Client: My target is a RusA-like resolvase from an unclassified Caudoviricetes virus, possibly just one domain of it: MPAKKPTKKAAVKEYAVVRARYAGIHAGALAIQAIEGPYEILEDHLLDRDAARELARDLEAQLNPTRDRAAGVHVFYTNRPDQYRPAPLRDVAYEIRATFVHREEPIVVRLDGVRRSPSAKKDFKDYVKRVRANDSRTARIRGGLWEAELVRRDFYKGKPAGHEVVMRLEDLAK

My starting design is a 78-residue minibinder: STEKIIRIIIKALKDNFPKLLDSDKETDFKYEENDDNTIDAKLKMYDKDGNEVEIDLFIDLDDKKVLVSSKGLNLTQQ

Backbone model:
């Protein structure tokens, strides 16, 4: 029997049409359109840029017939639709919460792309080492590290579903 | 040039979202020019608490629009 090729999803150029908001600003001649999660995809799996552009124009005209720039619905297209698709049913995110002697509120460091506990723990240990080694003027004004927590946040259908402290400063050897 | 376009966008974001973005910190960025008159860019900006925020830009030079997205900031406030 010939060996089966591994199934591999090749990078396919595809587009999605998304709801956006006019941010109220321009950068030179460019109108800035902003989008926030949860993302609203109006049409997905388009393979042609010009089709996506035309559809976005048509949908914007339908949804904002008065062309109200500030309050009206804006529609645009993206060439990275996977960034705007709904959150997975279950997801996790890790962050570091660090409290310093002379700062009342913790600093939150988000560990983007880290989804596994061993990687998050490594980043936490590395963060603590960097902060303790920092002897800049800003670090001296801020004070030493008083408390630090590695927090796993759980999400269900894109919404917060609890959290857990998975490591603390005292769990490190000093 | 593409770098000039991106720097104009960076300045516009800093000027118009001073409650969300630290305008005093230098913004590192990288970009890719596509063959269809569009540009993809990623910005490393900072919020006012000092946290790094990644901002994605999709620039369409034909439509003269920039789609701006970030998981860490809400840039749709009016």
């Amino acid at each position: 029997m010939p060996a089966k090729k591994p199934t591999k999803k090749a990078a396919v150029k595809e587009y999605a049409v998304v709801r956006a908001r006019y941010a109220g600003i321009h950068a030179g001649a460019l109108a800035i359109q902003a989008i926030e999660g949860p993302y609203e995809i109006l049409e997905d799996h388009l393979l042609d840029r010009d089709a996506a552009r035309e559809l976005a124009r048509d949908l914007e005209a339908q949804l904002n017939p008065t062309r109200d720039r500030a309050a009206g619905v804006h529609v645009f297209y993206t060439n990275r639709p996977d960034q705007y698709r709904p959150a997975p049913l279950r997801d996790v995110a890790y962050e570091i919460r660090a409290t310093f002697v002379h700062r009342e509120e913790p600093i939150v460091v988000r560990l983007d792309g880290v989804r596994r506990s061993p990687s998050a723990k490594k980043d936490f240990k590395d963060y603590v080492k960097r902060v303790r080694a920092n002897d800049s003027r800003t670090a001296r004004i801020r004070g030493g590290l008083w408390e630090a927590e590695l927090v796993r946040r759980d999400f269900y259908k894109g919404k917060p579903a609890g959290h857990e402290v998975v490591m603390r400063l005292e769990d490190l050897a000093k | 040039s593409t770098e000039k376009i991106i720097r104009i966008i960076i300045k516009a974001l800093k000027d118009n979202f001073p409650k969300l973005l630290d305008s005093d910190k230098e913004t590192d960025f990288k970009y890719e020019e596509n063959d269809d008159n569009t540009i993809d860019a990623k910005l490393k900006m900072y919020d006012k608490d000092g946290n790094e925020v990644e901002i994605d830009l999709f620039i369409d030079l034909d439509d003269k629009k920039v789609l701006v997205s970030s998981k860490g900031l809400n840039l749709t406030q009016q």

How does it sit?

Consultant: Its fourth strand pairs with the target strand around Ala31 to Ile35. Its first helix rests against target Ile25, Ala27, Leu30 and Ile32, and several of its aspartates meet target Arg49, Arg53, Arg57 and Arg80. Every structure and binding verdict here comes from computation, not measurement.

Client: What do Asn51 to Glu, Leu67 to Trp and Gln78 to Tyr together do to the strength of the complex?

Consultant: They are predicted to weaken it. Binder Asn51 originally hydrogen-bonds to the backbone of target Val108, Leu67 lies against target Gln33, Ile35 and Phe76, and Gln78 has no steady partner. Tryptophan may crowd that site, but the variant has no reliable pose to show it.

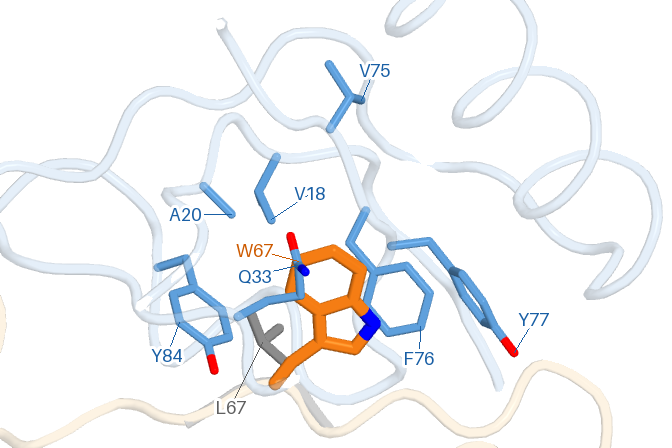
Leu67 to Trp, overlaid on the earlier pose near target Gln33 and Phe76, with the old side chain gray, the new one orange and target residues blue. Throughout, dashed lines are the polar contacts of just the one model drawn; some don't hold up in repeat predictions, and the text doesn't count them.

Client: How would Asn16 to Val, Asp36 to Trp and Val68 to His change engagement with the target?

Consultant: Predicted engagement falls sharply, and the placement becomes uncertain. In the starting design, Asn16 touches target Ile25, Asp36 holds target Arg49 through a backbone hydrogen bond, and Val68 sits on target Ile32 within the paired strand. Any of these could be disturbed.

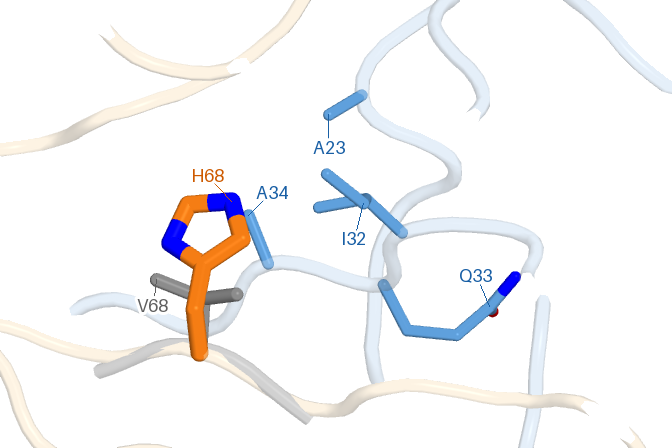
Val68 to His, overlaid on the earlier pose beside target Ile32, Gln33 and Ala34.

Client: Suppose I say Lys64 to Val, Lys65 to Ile and Ser70 to Leu would impair recognition. True?

Consultant: True, as predicted. Lys64 rests on target Ala29 and pairs with the backbone of target Ala31, Lys65 only grazes the target, and Ser70 has no lasting contact. The more hydrophobic variant finds no dependable pose, so the cause is unclear.

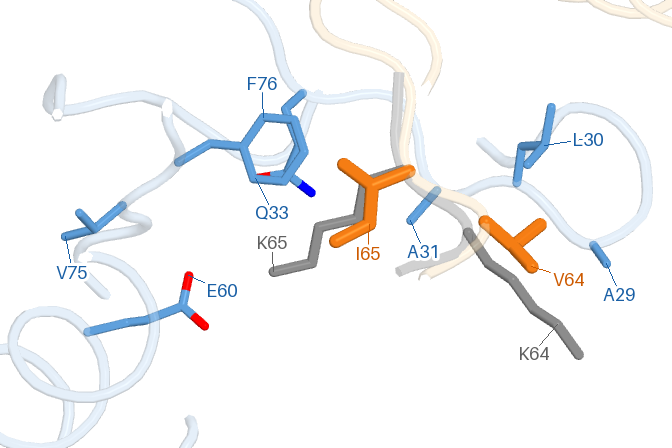
Lys64 to Val and Lys65 to Ile, overlaid on the earlier pose near target Ala29, Ala31 and Gln33.

Client: With Asp40 to Glu, in the second strand, would the binder lose grip?

Consultant: No, its modelled grip stays about the same. The longer acid keeps the hydrogen bond to target Asn79 and trades a salt bridge with target Arg80 for one with Lys13, apparently an even exchange. The starting design remains the running best.

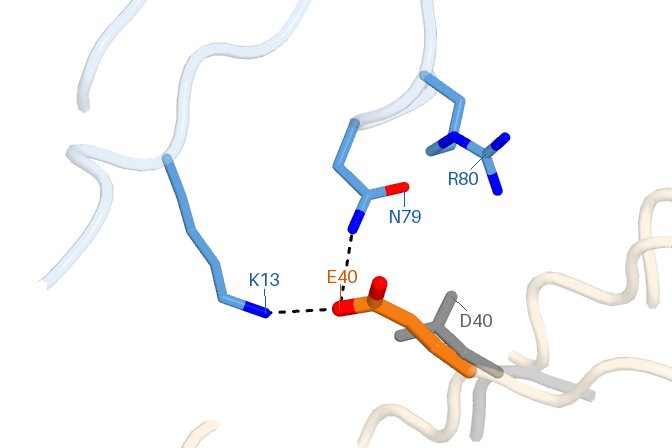
Asp40 to Glu among target Lys13, Asn79 and Arg80.

Client: Consider Asn16 to Asp. Does it raise, lower or preserve binding?

Consultant: It lowers predicted binding. This first-helix residue starts against target Ile25, and the variant cannot be placed reliably. The two side chains are similar in size, so I infer that a negative charge is unwelcome beside that hydrophobic neighbor.

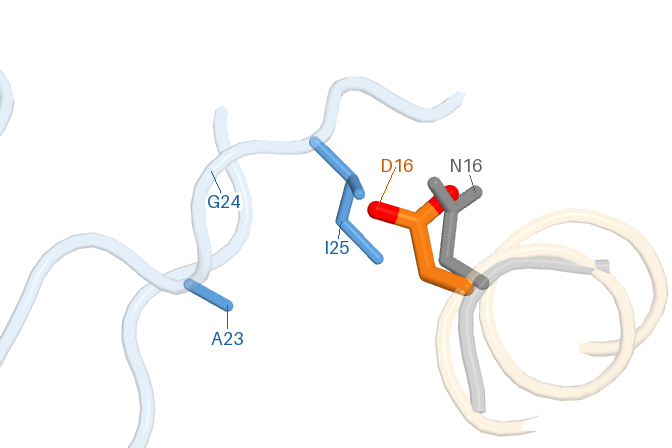
Asn16 to Asp, overlaid on the earlier pose near target Gly24 and Ile25.

Client: What does Ile5 to Val do to the strength of the complex?

Consultant: Nothing notable in the prediction. Both side chains merely brush target Leu30 from the first helix, so trimming a carbon probably costs little. Ile5 stays for now.

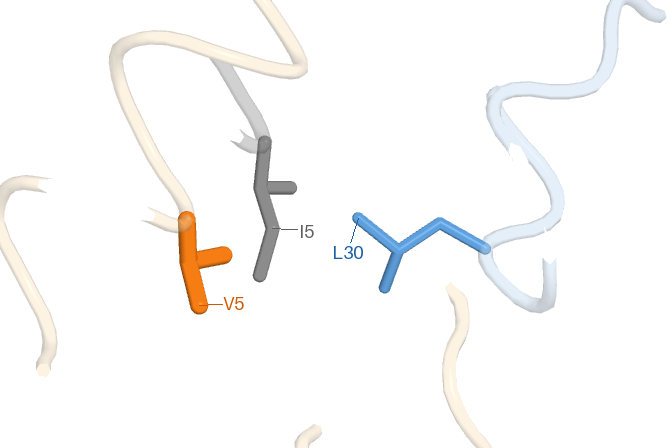
Ile5 to Val beside target Leu30.

Client: How would Asp62 to Gln, Asp63 to Asn and Lys64 to Gln change engagement?

Consultant: They weaken computed engagement, leaving no trustworthy pose. In the binder's loop, Asp62 forms a salt bridge with target Arg49, and Asp63 with target Arg53 and Arg57. Neutral amides give up that charge pairing, a plausible cause, although Lys64 changes too.

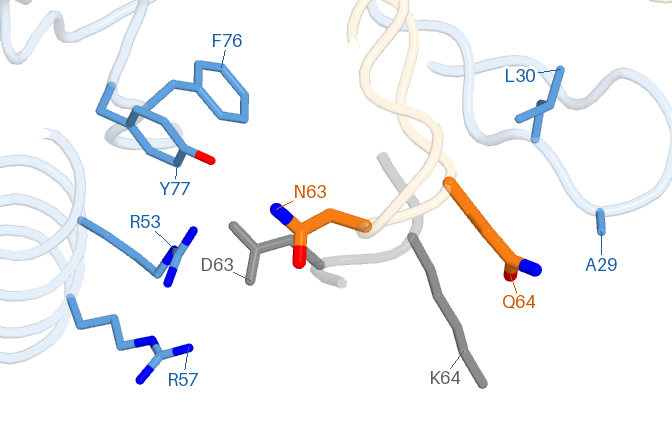
Lys64 to Gln and Asp63 to Asn near target Ala29, Arg53 and Arg57.

Client: Is it true that Asp40 to Ala, Asp60 to Arg and Lys64 to Pro would impair recognition?

Consultant: Yes, recognition is expected to suffer. Asp60, in the third strand, bonds to target Arg49 and Tyr77, and arginine would put like charges together. Proline lacks the backbone NH used in strand pairing, and alanine loses Asp40's polar group. With the pose unresolved, I cannot separate these effects.

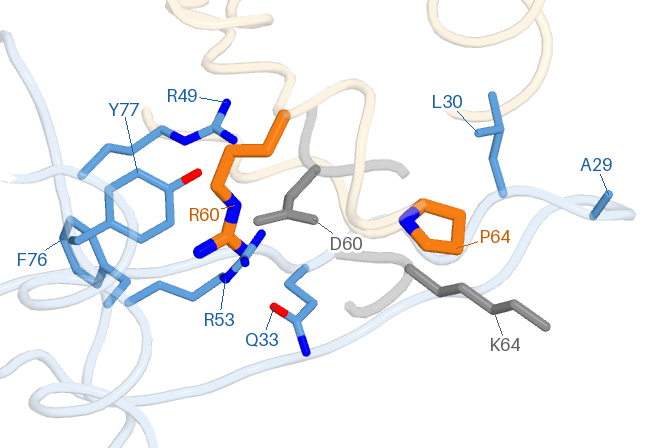
Asp60 to Arg and Lys64 to Pro near target Leu30, Arg49 and Tyr77.

Client: Would a variant with Asp40 to Leu, Phe58 to Tyr and Lys64 to Ala lose grip?

Consultant: Yes, its predicted grip loosens, with no clear docking position. Phe58, in the third strand, lies against target Tyr77, Thr78 and Asn79, where an added hydroxyl may not fit. Leucine cannot make Asp40's polar bonds, and alanine shortens the side chain resting on target Ala29.

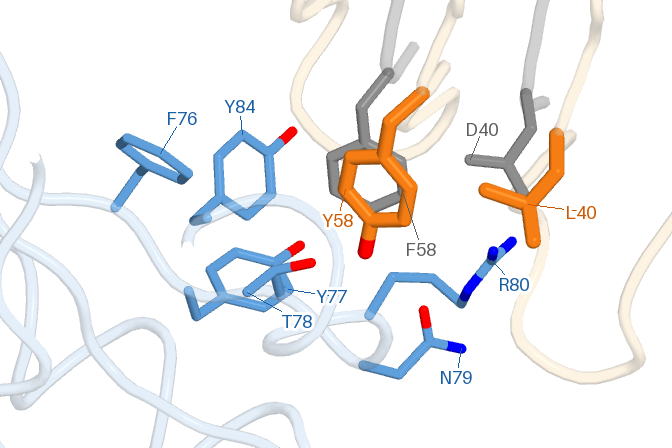
Phe58 to Tyr and Asp40 to Leu near target Tyr77, Asn79 and Arg80.

Client: Consider Lys64 to Ile, Leu67 to Phe and Thr76 to Met. Does binding rise, fall or hold?

Consultant: It falls in the model, and the pose is doubtful. Methionine cannot reproduce the hydrogen bond from binder Thr76 to target Glu36. The other mutations alter the paired strand where it meets target Ala29 and Ile35, so the blame may be shared.

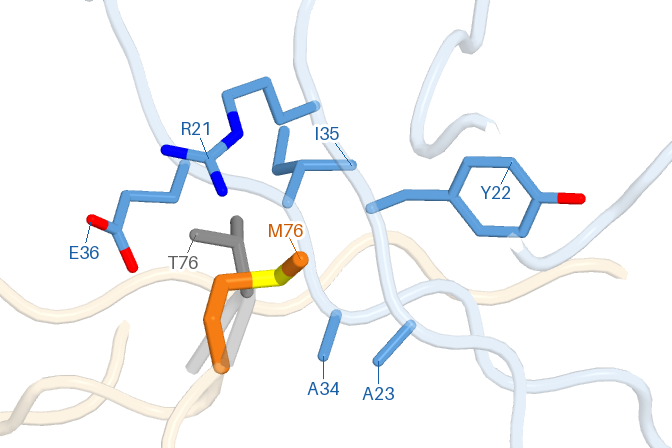
Thr76 to Met near target Ala34, Ile35 and Glu36.

Client: What do Phe58 to Ala, Asp63 to Gln and Leu75 to Ala do to the complex?

Consultant: They are predicted to weaken it. They remove the ring against target Tyr77, the charge facing target Arg53 and Arg57, and most of a loop side chain touching target Ala34. No convincing pose emerges to show which matters most.

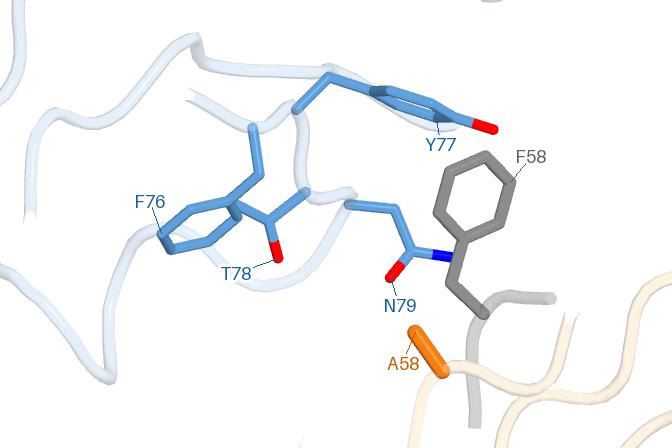
Phe58 to Ala beside target Tyr77, Thr78 and Asn79.

Client: How would Phe17 to Tyr, Ile55 to Val and Leu67 to Asn change engagement?

Consultant: They strengthen predicted engagement, and all three enter the running best. Tyr17 keeps the contact with target Ile25, and position 55 still has no steady partner. Asn67 leaves leucine's contacts to hydrogen-bond with target Thr78, suggesting this site accepts a small polar group. The pose shifts, however, costing hydrogen bonds from Val68 to target Ile35 and from Thr76 to target Glu36, so the contacts only partly explain the gain.

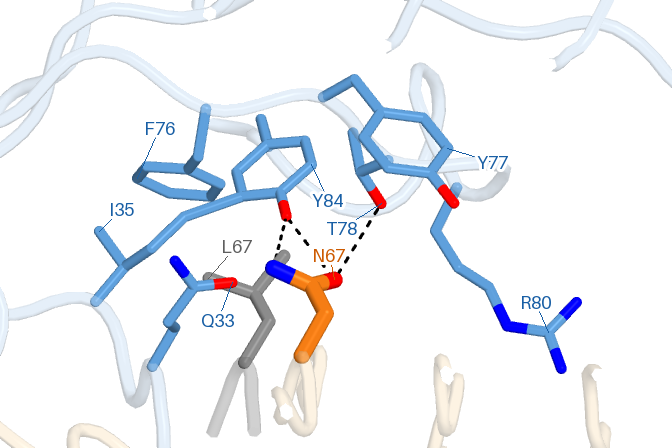
Leu67 to Asn among target Gln33, Ile35, Phe76 and Thr78.

Client: On that design, I suggest Asp40 to Asn would impair recognition. True?

Consultant: Not true; predicted recognition improves, and this becomes the running best. Asp40 here pairs with target Lys13 and hydrogen-bonds to target Asn79. Asparagine keeps the hydrogen bond and settles against target Arg80. As the pose shifts, binder Glu32 and Asp35 form salt bridges with target Arg80 and Lys13 respectively, while Asn67 lets go of target Thr78. I infer that position 40 needs no charge when nearby acids can supply it.

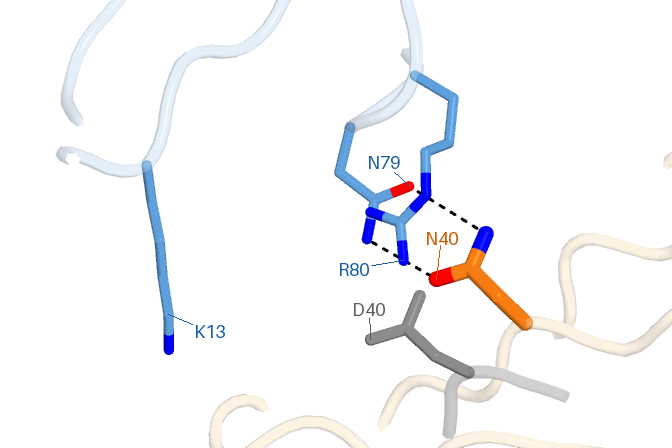
Asp40 to Asn among target Lys13, Asn79 and Arg80.

Client: If Ile5 to Thr, Ala12 to Arg and Glu33 to Lys were added, would it lose grip?

Consultant: No, its modelled grip tightens, and all three are carried forward. Ala12 scarcely reaches the target, whereas arginine hydrogen-bonds to the backbone of target His26, Ala27 and Leu30 and lies against Ile32. Binder Asn16 and Tyr17 also gain hydrogen bonds to target His26. Thr5 still only skims target Leu30 and Lys33 has no steady contact, so Arg12 is the likeliest contributor, though it is not tested alone.

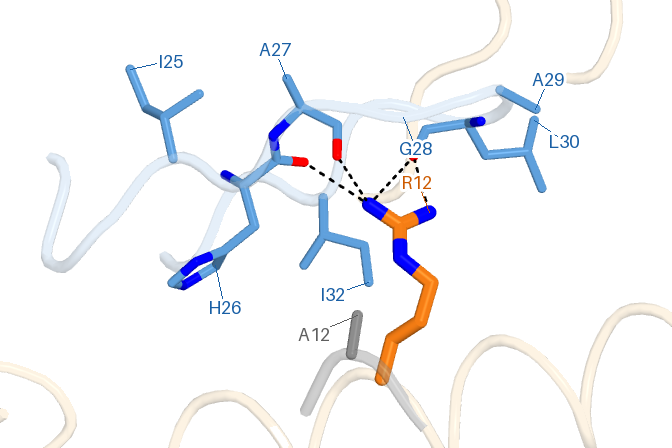
Ala12 to Arg beside target His26, Ala27, Leu30 and Ile32.

Client: Consider Asn40 to Asp, Lys65 to Gln and Leu75 to Met. Do they raise, lower or preserve binding?

Consultant: They lower predicted binding greatly. Asp40 regains target Lys13 and Gln65 bonds to the backbone of target Tyr77, but Met75 sits only loosely where leucine met target Ala34. The pose shifts, Arg12 loses its bonds to target Ala27 and Leu30, and Asn16 its bond to target His26. The new contacts apparently cannot repay those losses, and the running best stands.

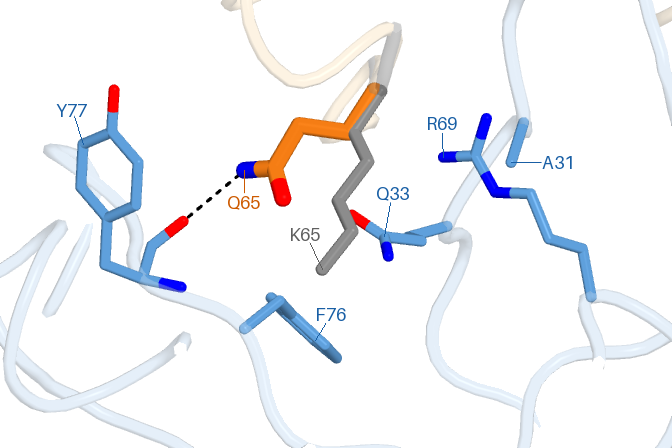
Lys65 to Gln near target Gln33 and Tyr77, with the old binder overlaid on the new pose.

Client: What does Asn67 to His do to the strength of the complex?

Consultant: Nothing notable is predicted. Histidine keeps the contact with target Phe76 and adds hydrogen bonds to target Gln33 and His74. The contacts don't explain why that brings no gain, and Asn67 stays.

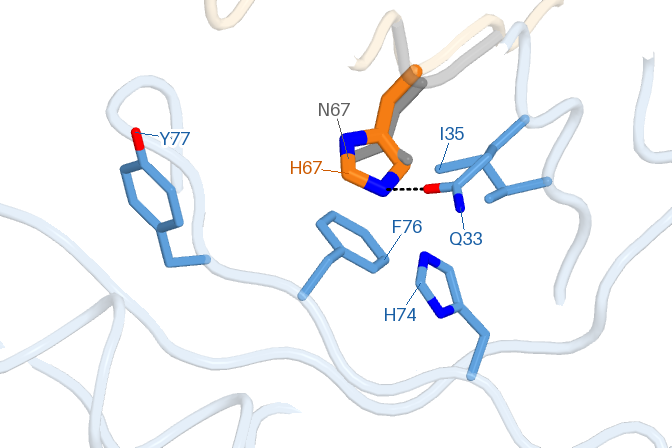
Asn67 to His among target Gln33, His74 and Phe76.

Client: Which design is best overall?

Consultant: The one from the Ala12 to Arg round, carrying Thr5, Arg12, Tyr17, Lys33, Asn40, Val55 and Asn67. It has a confidently modelled interface and is predicted to bind far better than the start: STEKTIRIIIKRLKDNYPKLLDSDKETDFKYEKNDDNTINAKLKMYDKDGNEVEVDLFIDLDDKKVNVSSKGLNLTQQ

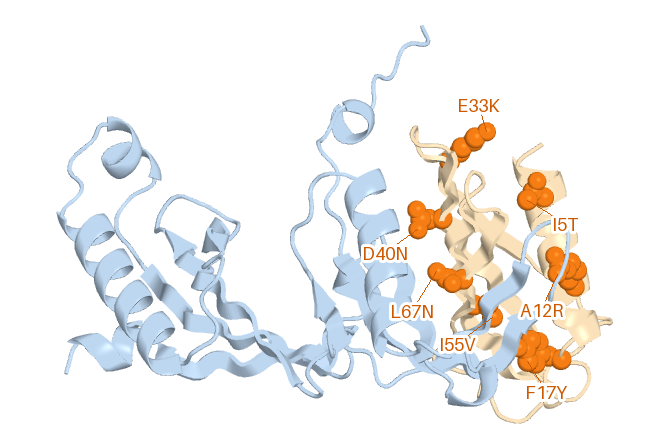
The whole final complex, with the target pale blue, the binder pale orange and side chains that differ from the start as orange spheres.

Client: So what does this target want from a binder?

Consultant: The predictions favor backbone pairing from binder positions 64, 66 and 68 to target Ala31, Gln33 and Ile35. They favor acids at binder 60, 62 and 63 facing target Arg49, Arg53 and Arg57, with Phe58 against target Tyr77. Around target His26, the best design uses a long hydrogen-bond donor, Arg12, alongside polar Asn16 and Tyr17. A neutral amide is preferred at binder 40, and either asparagine or histidine suits 67. Leu75 and Thr76 complete the interface at target Ala34 and Glu36.

Avoid aspartate at binder 16. Be wary, too, of stripping charge from the acidic loop, replacing Lys64 or putting large hydrophobic rings at 67, though those cautions rest on combined mutations.